A helical minibinder against a site-specific integrase

The starting design is a 74-residue, three-helix minibinder that lays its second helix against a helical face of a site-specific integrase from Pseudomonadota. All structures and outcomes here come from computation, and none rests on a measured affinity.

The target, possibly one domain of the integrase: MKRAPSLFAYVQSYFTQYLPKQRGASVHTIRAYRDALTMLFKFVAEQRGQEIAFLQIGDIDADAVTRFLDHIEAQRSNSAATRNCRRAAIRGFFKHLLRNDLAHSQQFVRVLAIPAKKARQ

The starting binder: MSKEEKLEKLLEKVKKIVKKYKDKFKDNPEEMKEFVQNVVFAYLFFFEDAEDPESPEELQEKFLAVVEDLLSDQ

Here is the predicted structure of the unmutated complex.
């Protein structure tokens, strides 16, 4: 019996290999991306009534990401700029997934298609 | 809070989750090992607010050793 690939394998390779070693991302970028993904995964796990360790790649689809982004925007201290910042972090991770896991490519492309919101001044 | 105090608090969370779900995997040692690794990794990356991503591997090794030792005492 085979299990679906672990979300954690991709998270680990992204944060320990790709971002610091291949992209040379700054500490500030890595920290911001980790915070965004941490909030996303906690949100999805809570919505599903599920321990975060059991999350699978398929659980983080475009609908889930959209609900997360709308959720953080609805809080009084957040804005469209904050939503767009969190969206950028999520896009970076899903580009990594698309490069490494073609079996879920439709899901990843749909996440990458989530539009940015215009910031108003 | 010191680094050691944060580690102890996080490790207790990991132990609680492992104990809660260990019986689901008791008949498959390979699945148990993967489950423990996933719990340790998730709690180190998703629930700890540490700002030092360069050290997660060291903490992961420490947590895995403690949890695997806990499971072998059964």
């Amino acid at each position: 019996m085979k299990r679906a690939p672990s979300l954690f394998a991709y998270v680990q390779s992204y944060f320990t290999q790709y971002l610091p070693k291949q992209r040379g991302a700054s500490v500030h970028t890595i920290r911001a991306y980790r915070d965004a993904l941490t909030m996303l995964f906690k949100f999805v796990a809570e919505q599903r009534g599920q321990e975060i360790a059991f999350l699978q790649i398929g659980d983080i689809d475009a609908d889930a990401v959209t609900r997360f982004l709308d959720h953080i925007e609805a809080q009084r201290s957040n804005s469209a700029a904050t939503r767009n910042c969190r969206r950028a972090a999520i896009r970076g991770f899903f580009k990594h997934l698309l490069r490494n896991d073609l079996a879920h490519s439709q899901q990843f492309v749909r996440v990458l298609a989530i539009p940015a919101k215009k910031a108003r001044q | 809070m010191s680094k050691e105090e944060k580690l102890e608090k996080l490790l207790e969370k990991v132990k609680k989750i492992v104990k809660k779900y260990k019986d689901k995997f008791k008949d498959n040692p390979e699945e148990m090992k993967e489950f423990v690794q996933n719990v340790v990794f998730a709690y180190l990356f998703f629930f700890e607010d540490a700002e030092d991503p360069e050290s997660p591997e060291e903490l992961q090794e420490k947590f895995l050793a403690v949890v695997e030792d806990l499971l072998s005492d059964q």

Target residues are always identified as such, and all others are the binder's. On helix 2, F41 lies against target F8, V11 and Q12, A42 against target F8 and A53, and V39 against target A53. F45 meets target F15 and makes a backbone hydrogen bond to target T38, while F46 sits among target F8, T38, F41 and I52. Y21 and F25 of helix 1 join F35 around target F54. Salt bridges link E34 to target R3 and E51 to target R31. Each mutant is compared with its parent, the best design so far.

The first mutant, F41Q with D52E and E54D, is predicted to leave binding about the same and is not kept. Q41 retains target F8, trades target V11 for target A9 and hydrogen-bonds to target Q12, which may offset the lost ring. Positions 52 and 54 have no lasting contact.

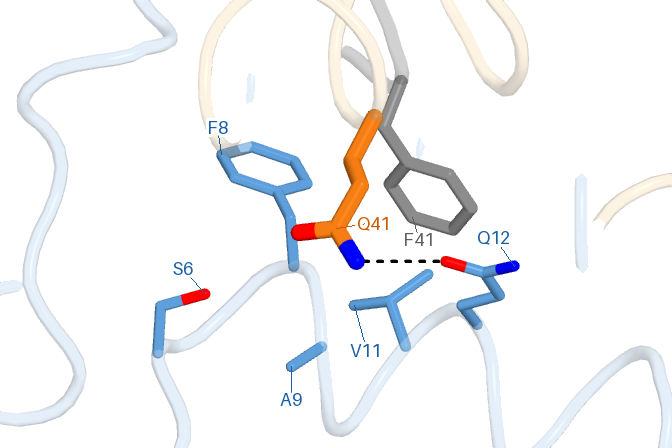
F41Q near target F8, A9, V11 and Q12, with the old side chain gray, the new one orange and target residues blue. Throughout, dashed lines are the polar contacts of just the one model drawn; the text goes by what most predictions agree on, which may be fewer bonds.

F41L, F46E and F47D together are expected to hurt, so the parent stands. The mutant cannot be placed reliably on the target. A carboxylate in the largely nonpolar site of F46 is a plausible cost, but the smaller side chain at 41 or the new charge at loop position 47 could also contribute.

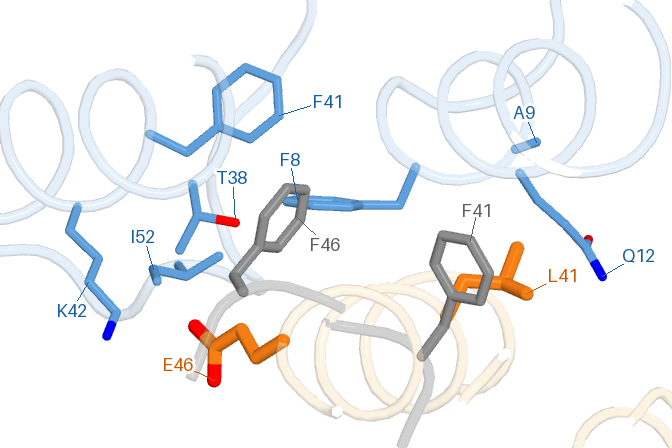
F41L and F46E with target F8, Q12, T38, F41 and I52.

Combining F25I, F46A and D52L makes little predicted difference, and the edits are dropped. I25 loses target F54, A46 only grazes target T38, K42 and I52, and position 52 stays unengaged. Unless the edits offset one another, neither ring seems essential.

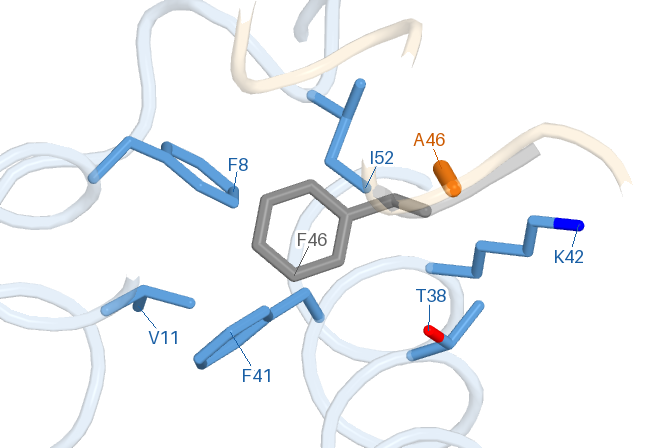
F46A with target F8, T38, K42 and I52.

With A42S and F45W, predicted binding is again about level, and the parent stays. Both edits enlarge interface residues, one facing target F8 and A53 and the other target F15. No dependable pose emerges, so it is unclear whether the hydroxyl and the larger ring fit.

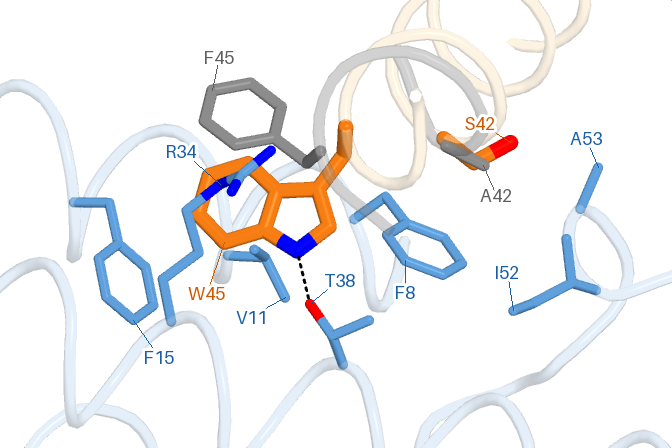
A42S and F45W with target F8, F15, T38 and A53.

F46T alone is predicted to strengthen binding and becomes the parent. Threonine gives up target F41, keeps target F8, T38 and I52, and gains a backbone hydrogen bond to target K42. Its short, branched side chain may preserve useful packing while letting the end of helix 2 approach the lysine.

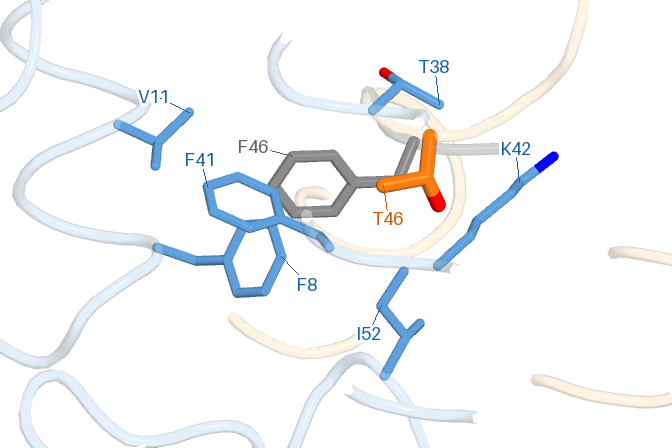
F46T among target F8, T38, F41, K42 and I52.

Y21Q is expected neither to help nor to hurt, and is set aside. Glutamine rests against target F54 as tyrosine does, although F45 loses its backbone hydrogen bond to target T38. An aromatic ring appears optional at this helix 1 position.

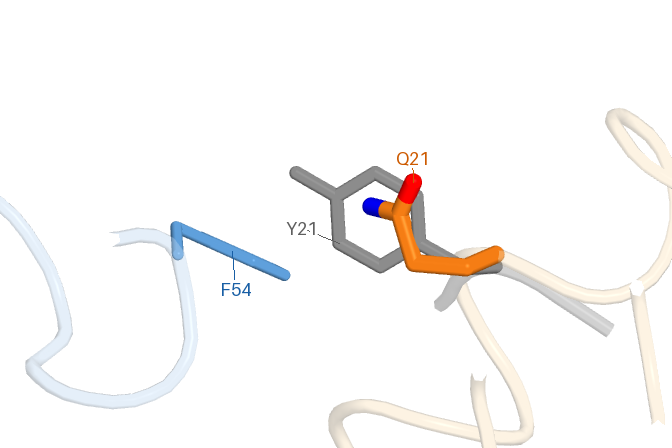
Y21Q beside target F54.

The mutant carrying F25H, P53I and A65D is predicted to strengthen binding, and all three edits go forward. None of these positions holds a consistent target contact in parent or mutant, and F45 loses its backbone hydrogen bond to target T38. The contacts do not explain the gain, though replacing proline at the start of helix 3 might alter how that helix sits.

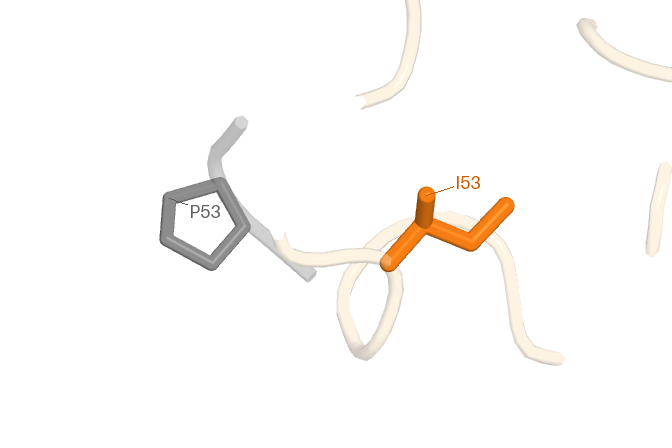
P53I, with the parent laid onto the mutant's pose and no target residue close enough to draw.

Pairing I17L with F47P is predicted to weaken binding, and neither is kept. L17 in helix 1 retains target F54 but loses target E51. A backbone hydrogen bond to target K42 passes from T46 to P47, and L44 gains one to target R34, while N38 loses its bond to the backbone of target A53. D52 forms a salt bridge with target R31 but also nears target D35. That repulsion and the lost contacts may outweigh the gains.

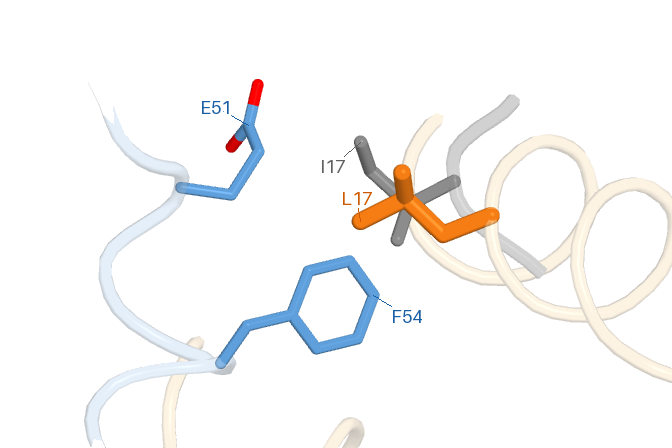
I17L near target E51 and F54.

Y21W with F45L is expected to hurt badly, leaving the parent in place. W21 still meets target F54. L45 keeps target V11 and R34 and adds target F41 and a backbone hydrogen bond to target T38, but no longer reaches target F15. T46 also loses its backbone bond to target K42. Lost aromatic packing on target F15 is a likely cause, though the bulkier W21 may share the blame.

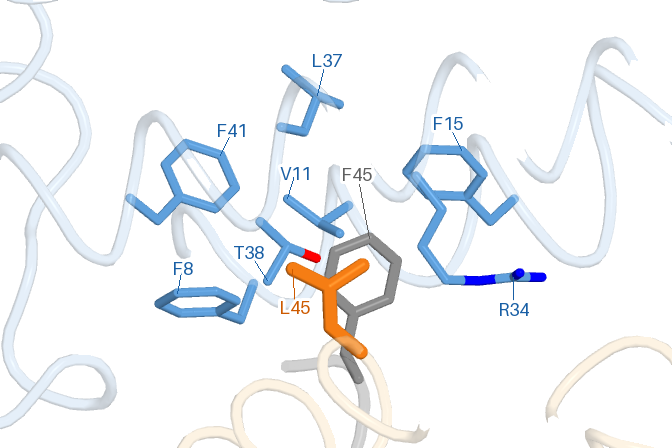
F45L with target V11, F15, R34, T38 and F41.

L11Y and K19R, both in helix 1, are expected to help, and this mutant becomes the parent. Neither position engages the target before or after, so the effect is presumably indirect. Elsewhere F41 reaches target T16, L44 makes a backbone hydrogen bond to target R34 and E48 forms a salt bridge with target K42, while I17 leaves target E51.

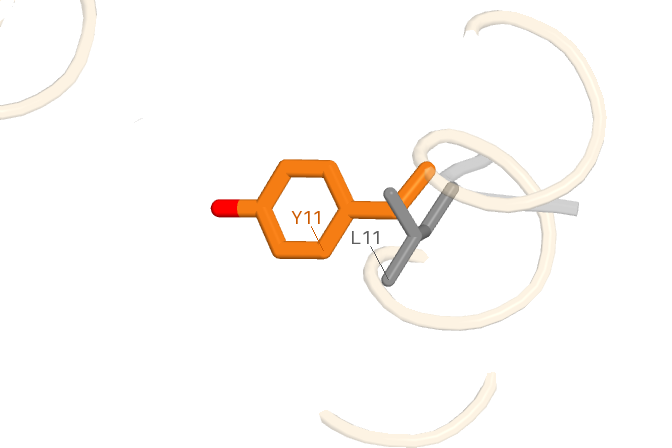
L11Y, with no target residue near enough to show.

Together, N28E, F47N and P56V are predicted to weaken binding greatly and are discarded. P56 in helix 3 rests on target P20 and I30, whereas valine only brushes target Q12 and T16. Loop position 28 stays free, and position 47 still skims target R34. F45 gains target F41, but K13 loses its salt bridge to target E51, N38 its hydrogen bond to target A53 and F41 its contact with target T16. Such scattered changes suggest a shifted binder.

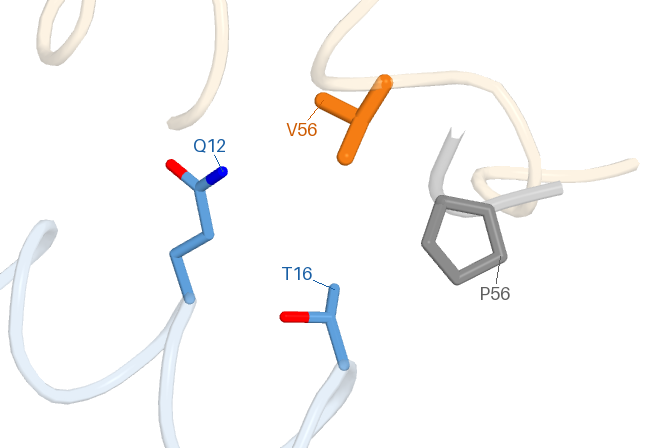
P56V near target Q12 and T16, with the parent laid onto the mutant's pose.

The combination of Y43F, E51K and P56V is predicted to strengthen binding and is adopted. Without its hydroxyl, residue 43 in helix 2 trades a hydrogen bond to target E51 for packing against it, and keeps target I52 and A53. K51 lightly touches target R31 and R34, and V56 leaves target P20 and I30 to graze target R34. E34 gains a salt bridge to target R3 and F47 a backbone hydrogen bond to target R34, while N38 and L44 lose their hydrogen bonds. No single edit can take the credit, but P56V is evidently tolerable in this company.

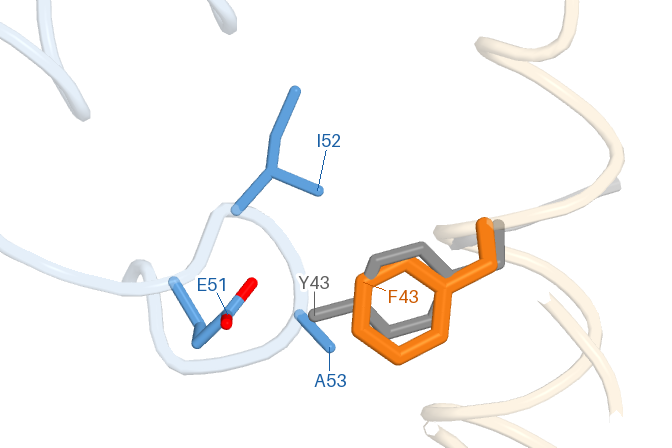
Y43F against target E51, I52 and A53.

D52T with V66R is expected to help, and both enter the parent. Loop residue 52 makes only glancing contact with target R34 in either form, and residue 66 in helix 3 has no regular partner. L44 regains its backbone hydrogen bond to target R34, while K13 loses packing against target E51. The loop may settle more favorably, but the edited residues' own contacts offer no explanation.

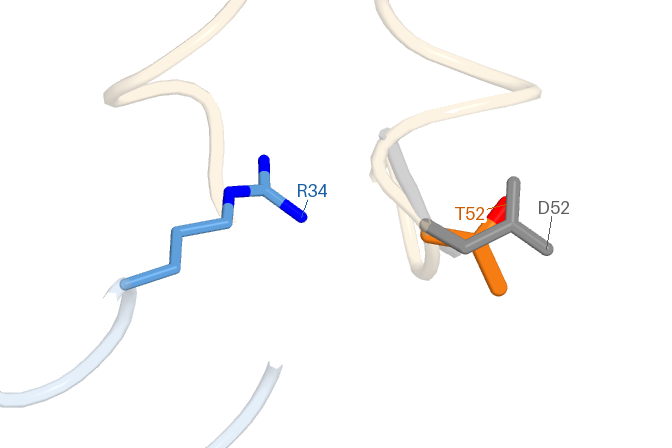
D52T beside target R34.

A42G plus F45E is predicted to weaken binding sharply, so the parent is retained. No trustworthy pose is found. In the parent, A42 fits against target F8 and A53, and F45 against target V11, F15 and R34. Glycine removes a methyl group and tends to loosen helices, while glutamate puts charge on a largely nonpolar patch. Either could be costly.

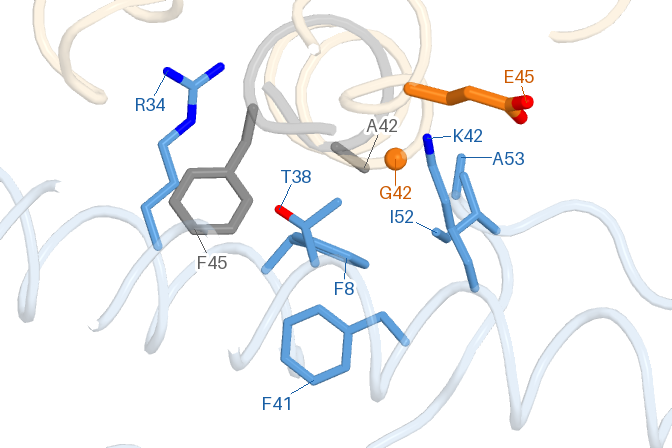
A42G and F45E laid onto the parent's pose, near target F8, R34, T38 and A53.

The mutant with D27G, F35H and F47N is expected to hurt and goes no further. H35 loses target F54, N47 lacks the backbone hydrogen bond to target R34, and loop position 27 remains uninvolved. V39 also leaves target A53, and K20 replaces K13 in the salt bridge to target E51. Poorer cover of target F54 or an altered loop could account for the decline.

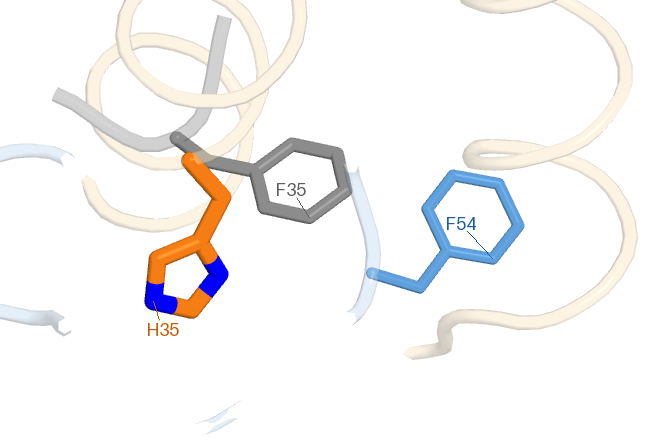
F35H beside target F54.

M32L leaves predicted binding essentially unchanged and is not adopted. Although it lies in helix 2, neither side chain has a persistent target contact. K13 gains packing against target E51 without evident benefit.

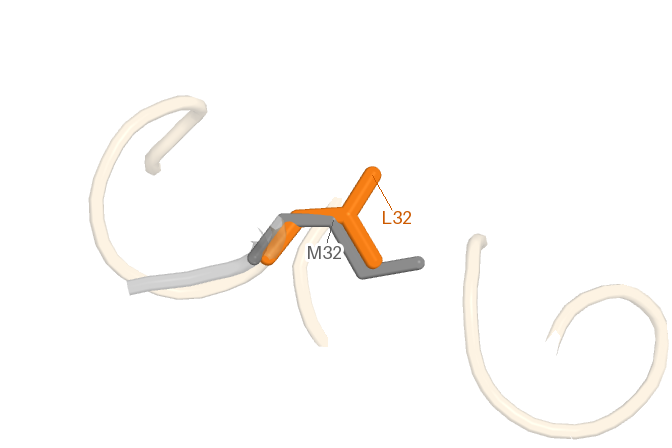
M32L, with no target residue within drawing distance.

On its own, F45S is predicted to weaken binding severely, and the parent stands. The mutant has no reliable pose. Serine could in principle keep the backbone hydrogen bond to target R34, but is too small to span target V11, F15 and R34. This isolated edit points to the phenylalanine side chain as an anchor.

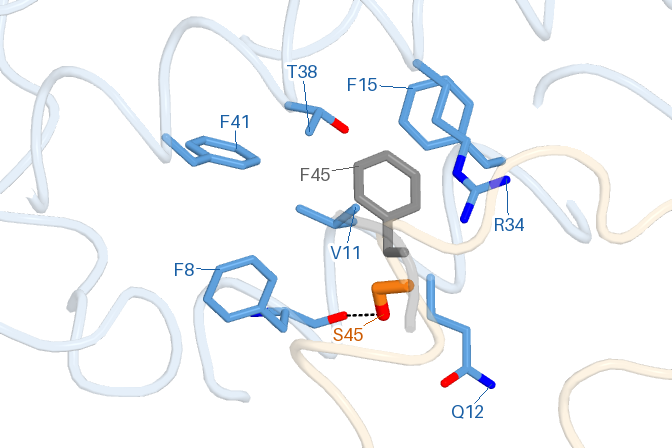
F45S with target V11, F15, R34 and T38.

E8Q with E48P is expected to have little effect, and neither is retained. Position 8 in helix 1 stays out of the interface, and P48 in the loop just brushes target K42, where the parent's E48 has no steady hold. Little appears to be gained or lost.

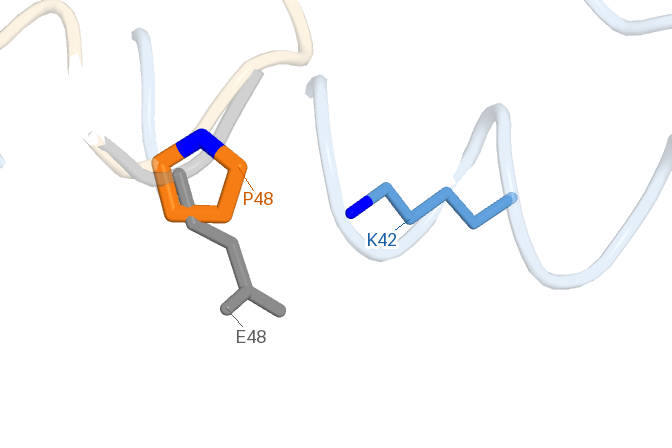
E48P near target K42.

The best design overall carries L11Y, K19R, F25H, Y43F, F46T, E51K, D52T, P53I, P56V, A65D and V66R. It is predicted to bind far more strongly than the starting design, and its interface is modelled with confidence.

Its sequence: MSKEEKLEKLYEKVKKIVRKYKDKHKDNPEEMKEFVQNVVFAFLFTFEDAKTIESVEELQEKFLDRVEDLLSDQ

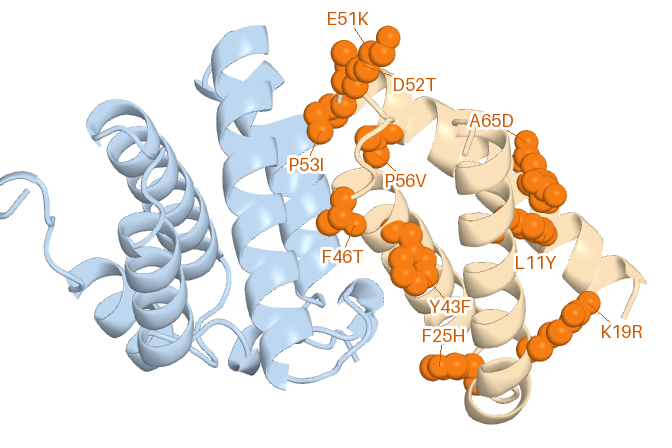
The final complex, with the target pale blue, the binder pale orange and side chains that differ from the start as orange spheres.

Against this target, the predictions favor a helix with a largely nonpolar face: F41 and F45 over target F8, V11 and F15, and V39, a small A42 and F43 around target A53. Phenylalanine at 45 has the strongest support. Serine there is expected to hurt greatly, as are combinations containing leucine or glutamate, while tryptophan remains uncertain. Position 46 does better with threonine than with phenylalanine, and 41 appears to tolerate glutamine. I17, Y21 and F35 cover target F54, where the ring at 35 seems worth keeping and the ring at 21 is replaceable.

Around this core, the favored design pairs K13 with target E51 and E31 with target R3, and hydrogen-bonds N38 to target S6 and Q60 to target Q12. Helix 3 also rests I53 on target F15 and E57 on target T16. The end of helix 2 and the following loop offer backbone hydrogen bonds to target R34 and K42. Every mutant that replaces F47 in this loop is predicted to weaken binding, although none changes it alone. The predictions therefore favor preserving F47 and these backbone contacts, keeping acidic side chains out of positions 45 and 46, and above all not shrinking F45.